User: A proline sits within a helix, with glutamates close by, on the surface of my target, a DUF86 domain-containing protein from Planctomycetota. What makes a nanobody better against this protein?

The target sequence is: MRRDPDRDDGAYLWDMLRHAEELVRIAGSRTIEDLKSDRIFRLAVERLIEIIGEASRSVGDETRRRHANIQWRAIEAQRHVLAHEYGDIDVHKIWRVVTTHVPELIEQLRPIVPDPPPDPLPEE

The starting nanobody is: EVQLQASGGGLVQAGGSLRLSCAASGSGSIIFQMAWYRQSPGKERELVAKSAFGRTEYADSVKGRFTISNDAAKNTVDLQMNSLKPEDTAVYYCNAEYYYVTPDYLERLDVWGQGTQVTVSS

Folding the sequences together gives this model.
């Protein structure tokens, strides 16, 4: 009965973790000034936040109750701070998501995400 | 790489106060947790207090007496220790957990500062 990948909450959790880790990686040594001045970087950040929120919405209620330490509603709401028409206030909210909320989500997801697909061999 | 410098230890009478400080430095890193641990002779190192994601956590034995705080401007984490008891005598260590970013992956690391002795006399 649970052979449908589209209904497997594990896949959504894996998507959340994967994209959260990518977001932290692309933010790396960047600063909030990069978010203001580098449109390509800003669009990538915004899209990753959207993807994380969309995957979060797909996680079923039973899984959410089992892992209530994760702030599911706040994760979904984070995408609403994405307003490309707003000024510096939105940039600070986005930066707080990147530097505080996403790292917290990563640490909450790591112990509960099922085994990912086999990784390719690392270079070197 | 993140480096930690701890300071502020010393000798104090029971009931007194002491403030420890831990300064973090390093580039290319996102620190998401800073903590204080302590180790008494013959015992294993134990968590005293940690600060992560805007939240704090304390060992039961220090709740109400110790306060951990961050200073983002100085990139430091401090431990204010009040109402000290002889049982608080230990070497105190700060610890940071962080992400180090490489072009190919995100590496989760931790680092320890040098210990600082706290001695509480009767």
């Amino acid at each position: 009965m649970r052979r449908d990948p589209d209904r497997d909450d594990g896949a959504y959790l894996w998507d959340m973790l994967r994209h959260a880790e990518e977001l932290v990686r692309i933010a790396g040594s960047r600063t909030i000034e990069d978010l203001k001045s580098d449109r390509i970087f800003r669009l990538a950040v915004e899209r990753l936040i959207e993807i994380i929120g969309e995957a979060s919405r797909s996680v079923g209620d039973e899984t959410r109750r089992r892992h209530a330490n994760i702030q599911w509603r706040a994760i979904e709401a984070q995408r609403h701070v994405l307003a490309h028409e707003y000024g510096d206030i939105d940039v600070h909210k986005i930066w707080r998501v990147v530097t505080t909320h996403v790292p917290e989500l990563i640490e909450q997801l790591r112990p509960i995400v099922p085994d990912p697909p086999p990784d390719p061999l690392p270079e070197e | 790489e993140v480096q930690l410098q701890a300071s502020g230890g010393g000798l104090v009478q029971a009931g007194g106060s002491l403030r420890l400080s831990c300064a973090a430095s390093g580039s290319g890193s996102i620190i998401f947790q800073m903590a204080w641990y302590r180790q008494s002779p013959g015992k294993e190192r134990e968590l005293v207090a940690k600060s992560a994601f805007g939240r704090t956590e304390y060992a039961d034995s220090v709740k109400g007496r110790f306060t951990i705080s961050n200073d983002a401007a100085k990139n430091t984490v401090d431990l204010q220790m009040n109402s000290l008891k002889p049982e608080d005598t230990a070497v105190y260590y700060c610890n940071a957990e962080y992400y180090y970013v490489t072009p190919d992956y995100l590496e989760r690391l931790d680092v320890w500062g040098q210990g600082t002795q706290v001695t509480v006399s009767s």

Expert: Every structure and binding outcome here is a computed prediction, with nothing measured in an assay. Each design mutates the current lead, meaning the best design so far. That is initially the starting nanobody, which has no reliable placement on the target. Numbering runs sequentially along each chain, without an antibody scheme.

User: How does the binder mutation P103G compare with the current lead in affinity?

Expert: It is predicted to fall short. Glycine replaces a rigid proline in CDR3, which generally loosens a loop, but neither version docks convincingly, so contacts cannot explain the loss.

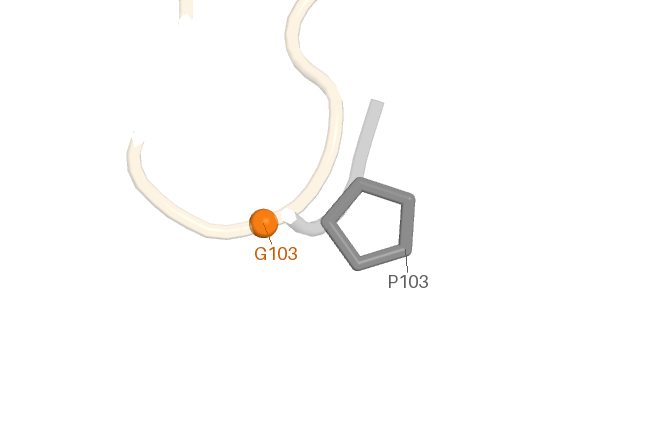
Binder P103G is shown with the old binder laid onto the new pose, the old side chain gray and the new orange; target residues, blue in close-ups, are too distant to appear. Each close-up shows one of several predicted models, with close polar atoms joined by dashes; a bond that most other predictions lack is treated as absent in the text.

User: In which direction does L106E shift affinity?

Expert: Downward, by prediction. A hydrophobic CDR3 side chain becomes an acid, and the nanobody still has no settled position.

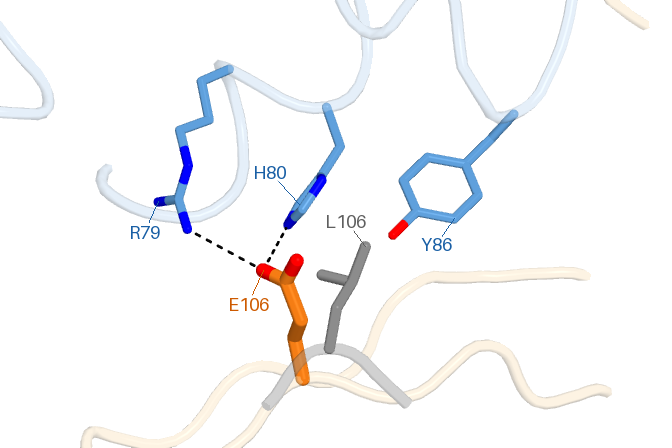
L106E is shown near target R79, H80 and Y86, with the old binder laid onto the new pose.

User: Do F53R and R55F together do anything to binding?

Expert: Yes, they are predicted to weaken it. The ring and the positive charge trade places in CDR2, with no trustworthy interface in either arrangement.

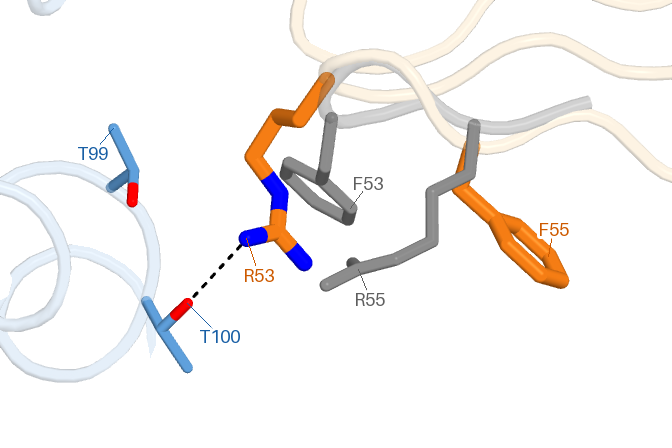
F53R and R55F are shown near target T99 and T100, with the old binder laid onto the new pose.

User: Is R55N with V101M good or bad news?

Expert: Bad news: predicted binding suffers. CDR2 loses a charge and CDR3 gains a longer hydrophobic side chain. Docking stays uncertain, and neither mutation can be blamed alone.

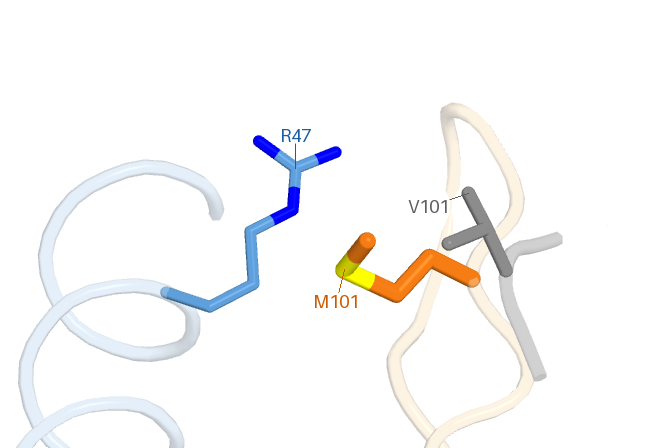
V101M is shown near target R47, with the old binder laid onto the new pose.

User: Would F53R with Y99R compromise or tighten the binder's hold?

Expert: The pair is expected to compromise it. Aromatic residues in CDR2 and CDR3 become arginines, and the added positive charge brings no definite binding mode.

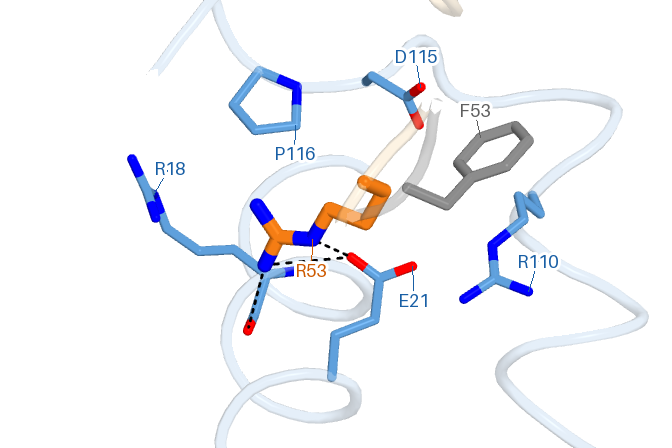
F53R is shown with target R18, E21, R110, D115 and P116, the old binder laid onto the new pose.

User: How does Y99W compare with the current lead?

Expert: It falls short in predicted affinity. This CDR3 position stays aromatic but grows and loses its hydroxyl. There are no dependable contacts to interpret, and the starting nanobody remains the current lead.

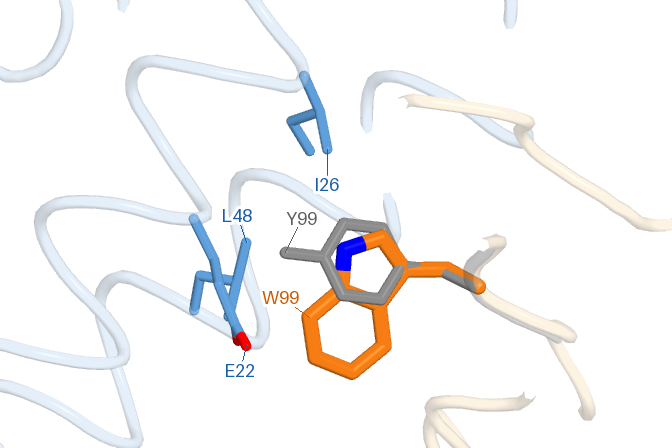
Y99W is shown near target E22, I26 and L48, with the old binder laid onto the new pose.

User: Which way does V101T move affinity?

Expert: Upward; predicted affinity rises sharply, and this design becomes the current lead. The previously unplaced nanobody now docks confidently, with T101 in CDR3 resting against target V24, R25 and G28.

Threonine keeps valine's branched shape but exchanges a methyl for a hydroxyl. That plausibly suits a partly hydrophobic, partly polar patch, although no hydrogen bond from T101 appears to explain so large a gain.

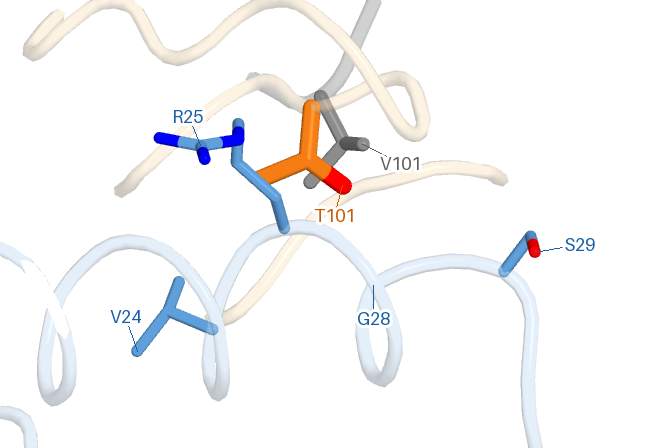
V101T is shown with target V24, R25, G28 and S29.

User: Does F32K affect binding at all?

Expert: Yes, it weakens predicted binding. F32 in CDR1 lies against target E107. Lysine keeps that contact and adds a salt bridge, but binder R108 stops packing against the same glutamate. The new charge pair may not repay the loss of the ring and the disturbance to R108.

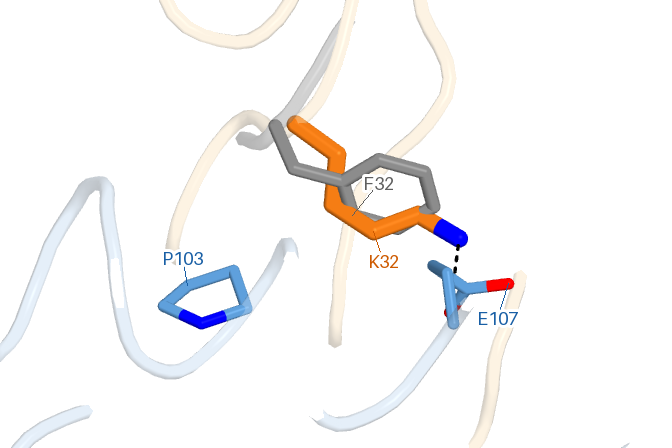
F32K is shown with target P103 and E107.

User: Is F32E good or bad news for binding?

Expert: Bad news: predicted binding suffers greatly. An acid replaces the ring beside target E107, and the docking becomes unreliable. Repulsion is a likely contributor, but since both charges lose here, the position seems to prefer an uncharged packing surface.

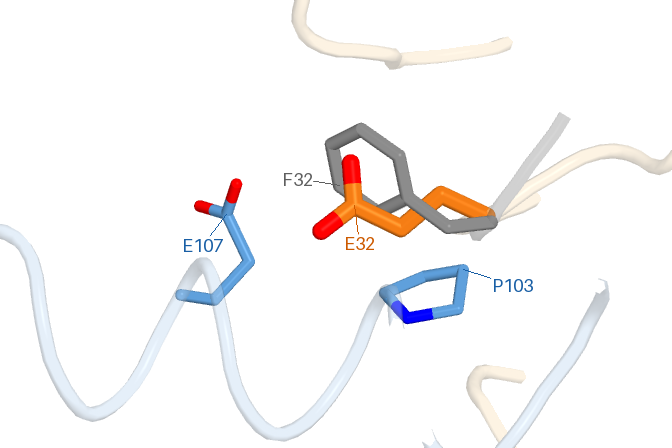
F32E is shown with target P103 and E107, the variant laid onto the earlier design's pose.

User: Would binder S29F loosen or tighten the hold?

Expert: It is expected to loosen it severely. Binder S29 in CDR1 forms a backbone-to-backbone hydrogen bond with target G28, whereas the variant has no clear placement. Such a bond needs the chains to approach closely, and a bulky ring may prevent that or reshape the loop.

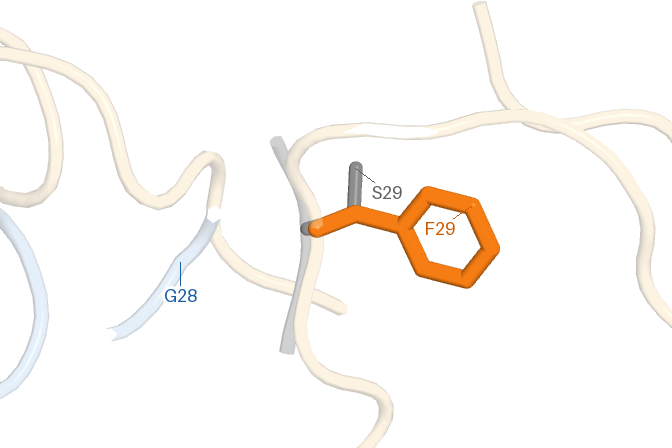
Binder S29F is shown with target G28, the variant laid onto the earlier design's pose.

User: How does R108D measure up against the current lead?

Expert: It falls far short in predicted affinity. R108 in CDR3 leans on target E107 and forms a salt bridge with it, despite the like charge of target R110 nearby. With aspartate, no convincing complex remains. An acid might seem to suit R110, but it gives up the bridge and probably repels E107.

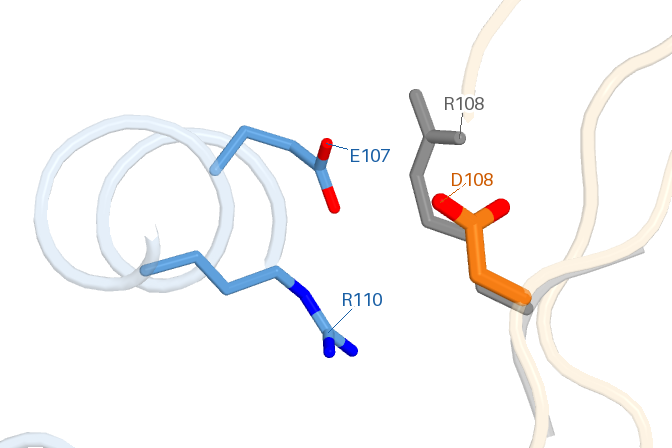
R108D is shown with target E107 and R110, the variant laid onto the earlier design's pose.

User: Predict the direction in which E97L with L106M shifts affinity.

Expert: Upward; affinity is predicted to rise, and both CDR3 mutations join V101T in the current lead. Binder position 97 has no consistent target contact before or after, while M106 nestles against target E21, V24 and R25, as leucine does.

Flexible methionine may fit that helix face better, or losing the acid at 97 may help the loop's conformation. The unchanged contacts cannot say which mutation matters.

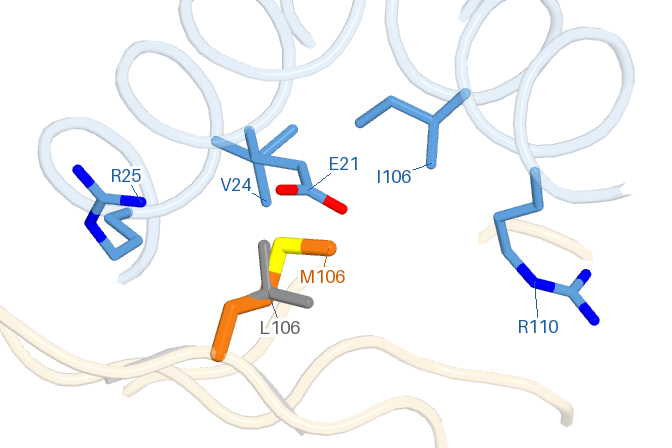
L106M is shown with target E21, V24, R25, I106 and R110.

User: Does R108K do anything to binding?

Expert: Yes, it is predicted to weaken it. In the current lead, binder R108 lies against both target E107 and R110. Lysine retains the packing and salt bridge with E107 but loses touch with R110. Arginine's broad, flat tip therefore seems to offer something beyond its charge.

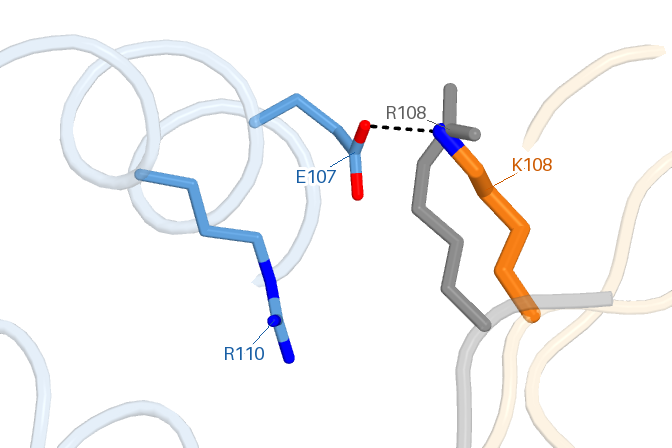
R108K is shown with target E107 and R110.

User: What is the news on F53P, good or bad?

Expert: Bad: modelled binding suffers heavily. F53 in CDR2 spreads across target P103, E104 and E107. Proline touches target T100 and E104 instead, giving up P103 and E107. Its small ring probably cannot cover the same stretch of helix, and it may also distort the loop.

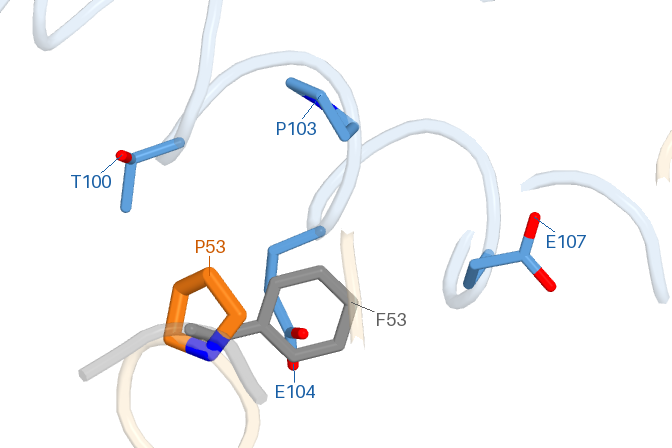
F53P is shown with target T100, P103, E104 and E107.

User: Would binder G28N compromise or tighten the hold?

Expert: The hold is expected to tighten, so G28N is carried into the current lead. This CDR1 position only grazes target G28 and S29, whether it is glycine or asparagine. Elsewhere, binder T101 regains its packing against target G28, which the preceding lead lacks. The benefit may be indirect, with a less flexible residue steadying the neighbouring loops.

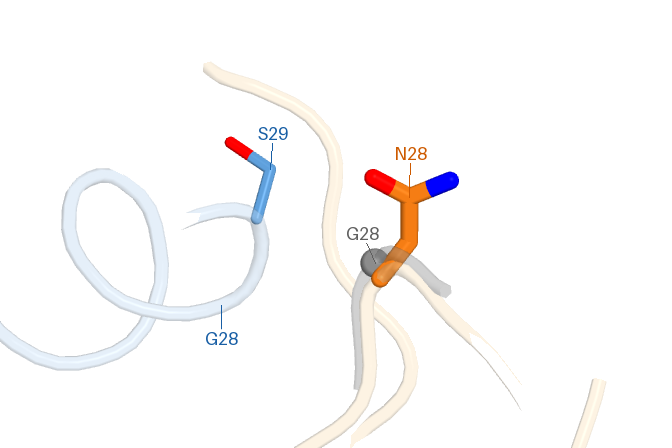
Binder G28N is shown with target G28 and S29.

User: How does Y105D compare with the current lead?

Expert: It matches it closely in predicted affinity and is not kept. Either side chain at this CDR3 position merely brushes target R25, and aspartate gains no salt bridge there. Binder R108 loses its packing against target R110 at little apparent net cost. Position 105 looks peripheral.

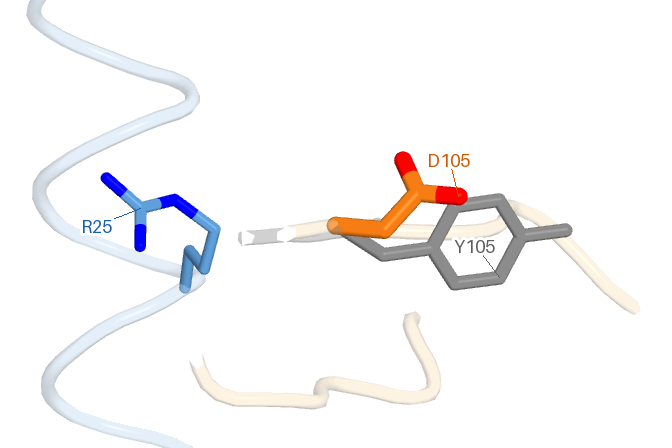
Y105D is shown with target R25.

User: Which way does I30E shift affinity?

Expert: Downward; predicted affinity drops steeply. I30 in CDR1 covers target V24, A27 and G28, while glutamate only skims that glycine. The backbone bond between binder S29 and target G28 disappears, as do binder F32's packing on target P103 and binder Y99's hydrogen bond to that proline's backbone. A charge is probably too costly to bury on this nonpolar patch, and the disruption spreads.

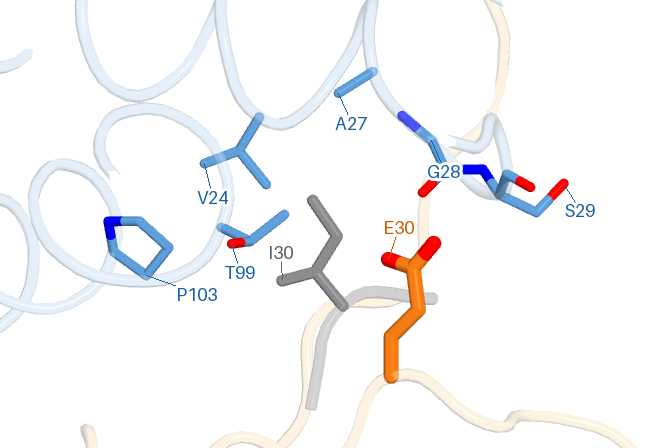
I30E is shown with target V24, A27, G28, S29, T99 and P103.

User: Do Y99A and Y105E together change binding?

Expert: Yes, they greatly weaken predicted binding, and the current lead stands. Y99 in CDR3 sits against target V24, P103 and I106, hydrogen bonding to target E107 and the P103 backbone, while binder Y105 hardly reaches target R25. The variant has no reliable placement.

Losing Y99 is the likelier cause, since alanine has neither ring nor hydroxyl and position 105 tolerates aspartate. The paired mutations leave that unproven.

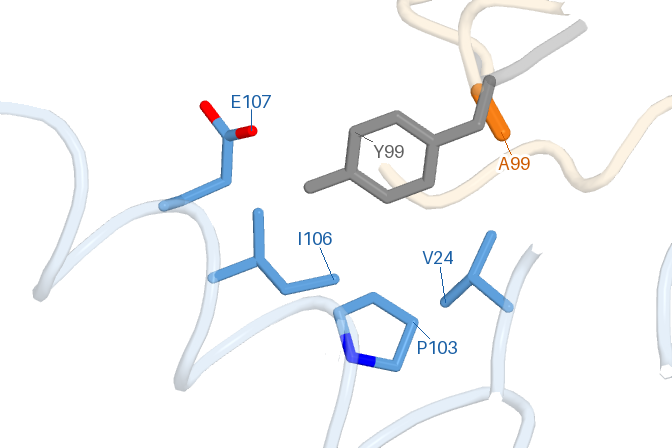
Y99A is shown with target V24, P103, I106 and E107, the variant laid onto the earlier design's pose.

User: Which design is best overall?

Expert: The one carrying G28N, E97L, V101T and L106M. It has a confidently modelled interface and is predicted to bind far better than the start.

Its sequence is: EVQLQASGGGLVQAGGSLRLSCAASGSNSIIFQMAWYRQSPGKERELVAKSAFGRTEYADSVKGRFTISNDAAKNTVDLQMNSLKPEDTAVYYCNALYYYTTPDYMERLDVWGQGTQVTVSS

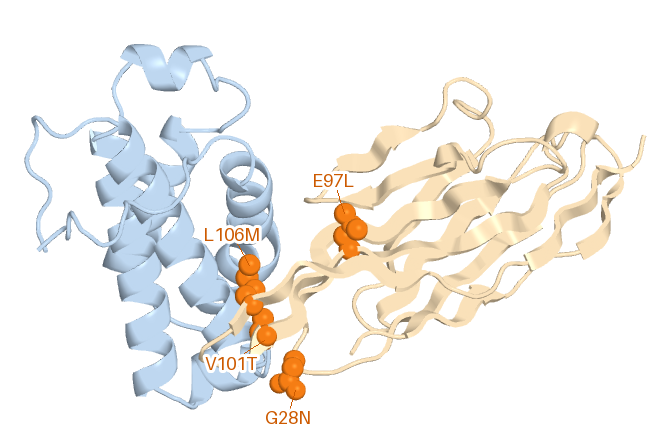
The whole final complex is shown with the target pale blue, the binder pale orange and side chains that differ from the start as orange spheres.

User: What does this target want from a binder?

Expert: The predictions favor uncharged packing along the target helix from E21 to G28. That means a compact threonine at binder 101, hydrophobic side chains at 30 and 106, and a small residue at 29, where the backbones meet. They also favor asparagine over glycine at binder 28, while M106 is supported only together with L97.

Around target P103 and E107, they favor aromatic rings at binder 32, 53 and 99, with Y99 spanning both helices and supplying hydrogen bonds. Binder arginines meet the acids, R108 pairing with target E107 and R55 with target E104, though no design isolates R55's contribution.

They disfavor an acid at binder 30 or 108, either charge at 32, bulk at 29, proline at 53 and even lysine at 108. Binder 105 looks tolerant, but Y99 is probably best left intact.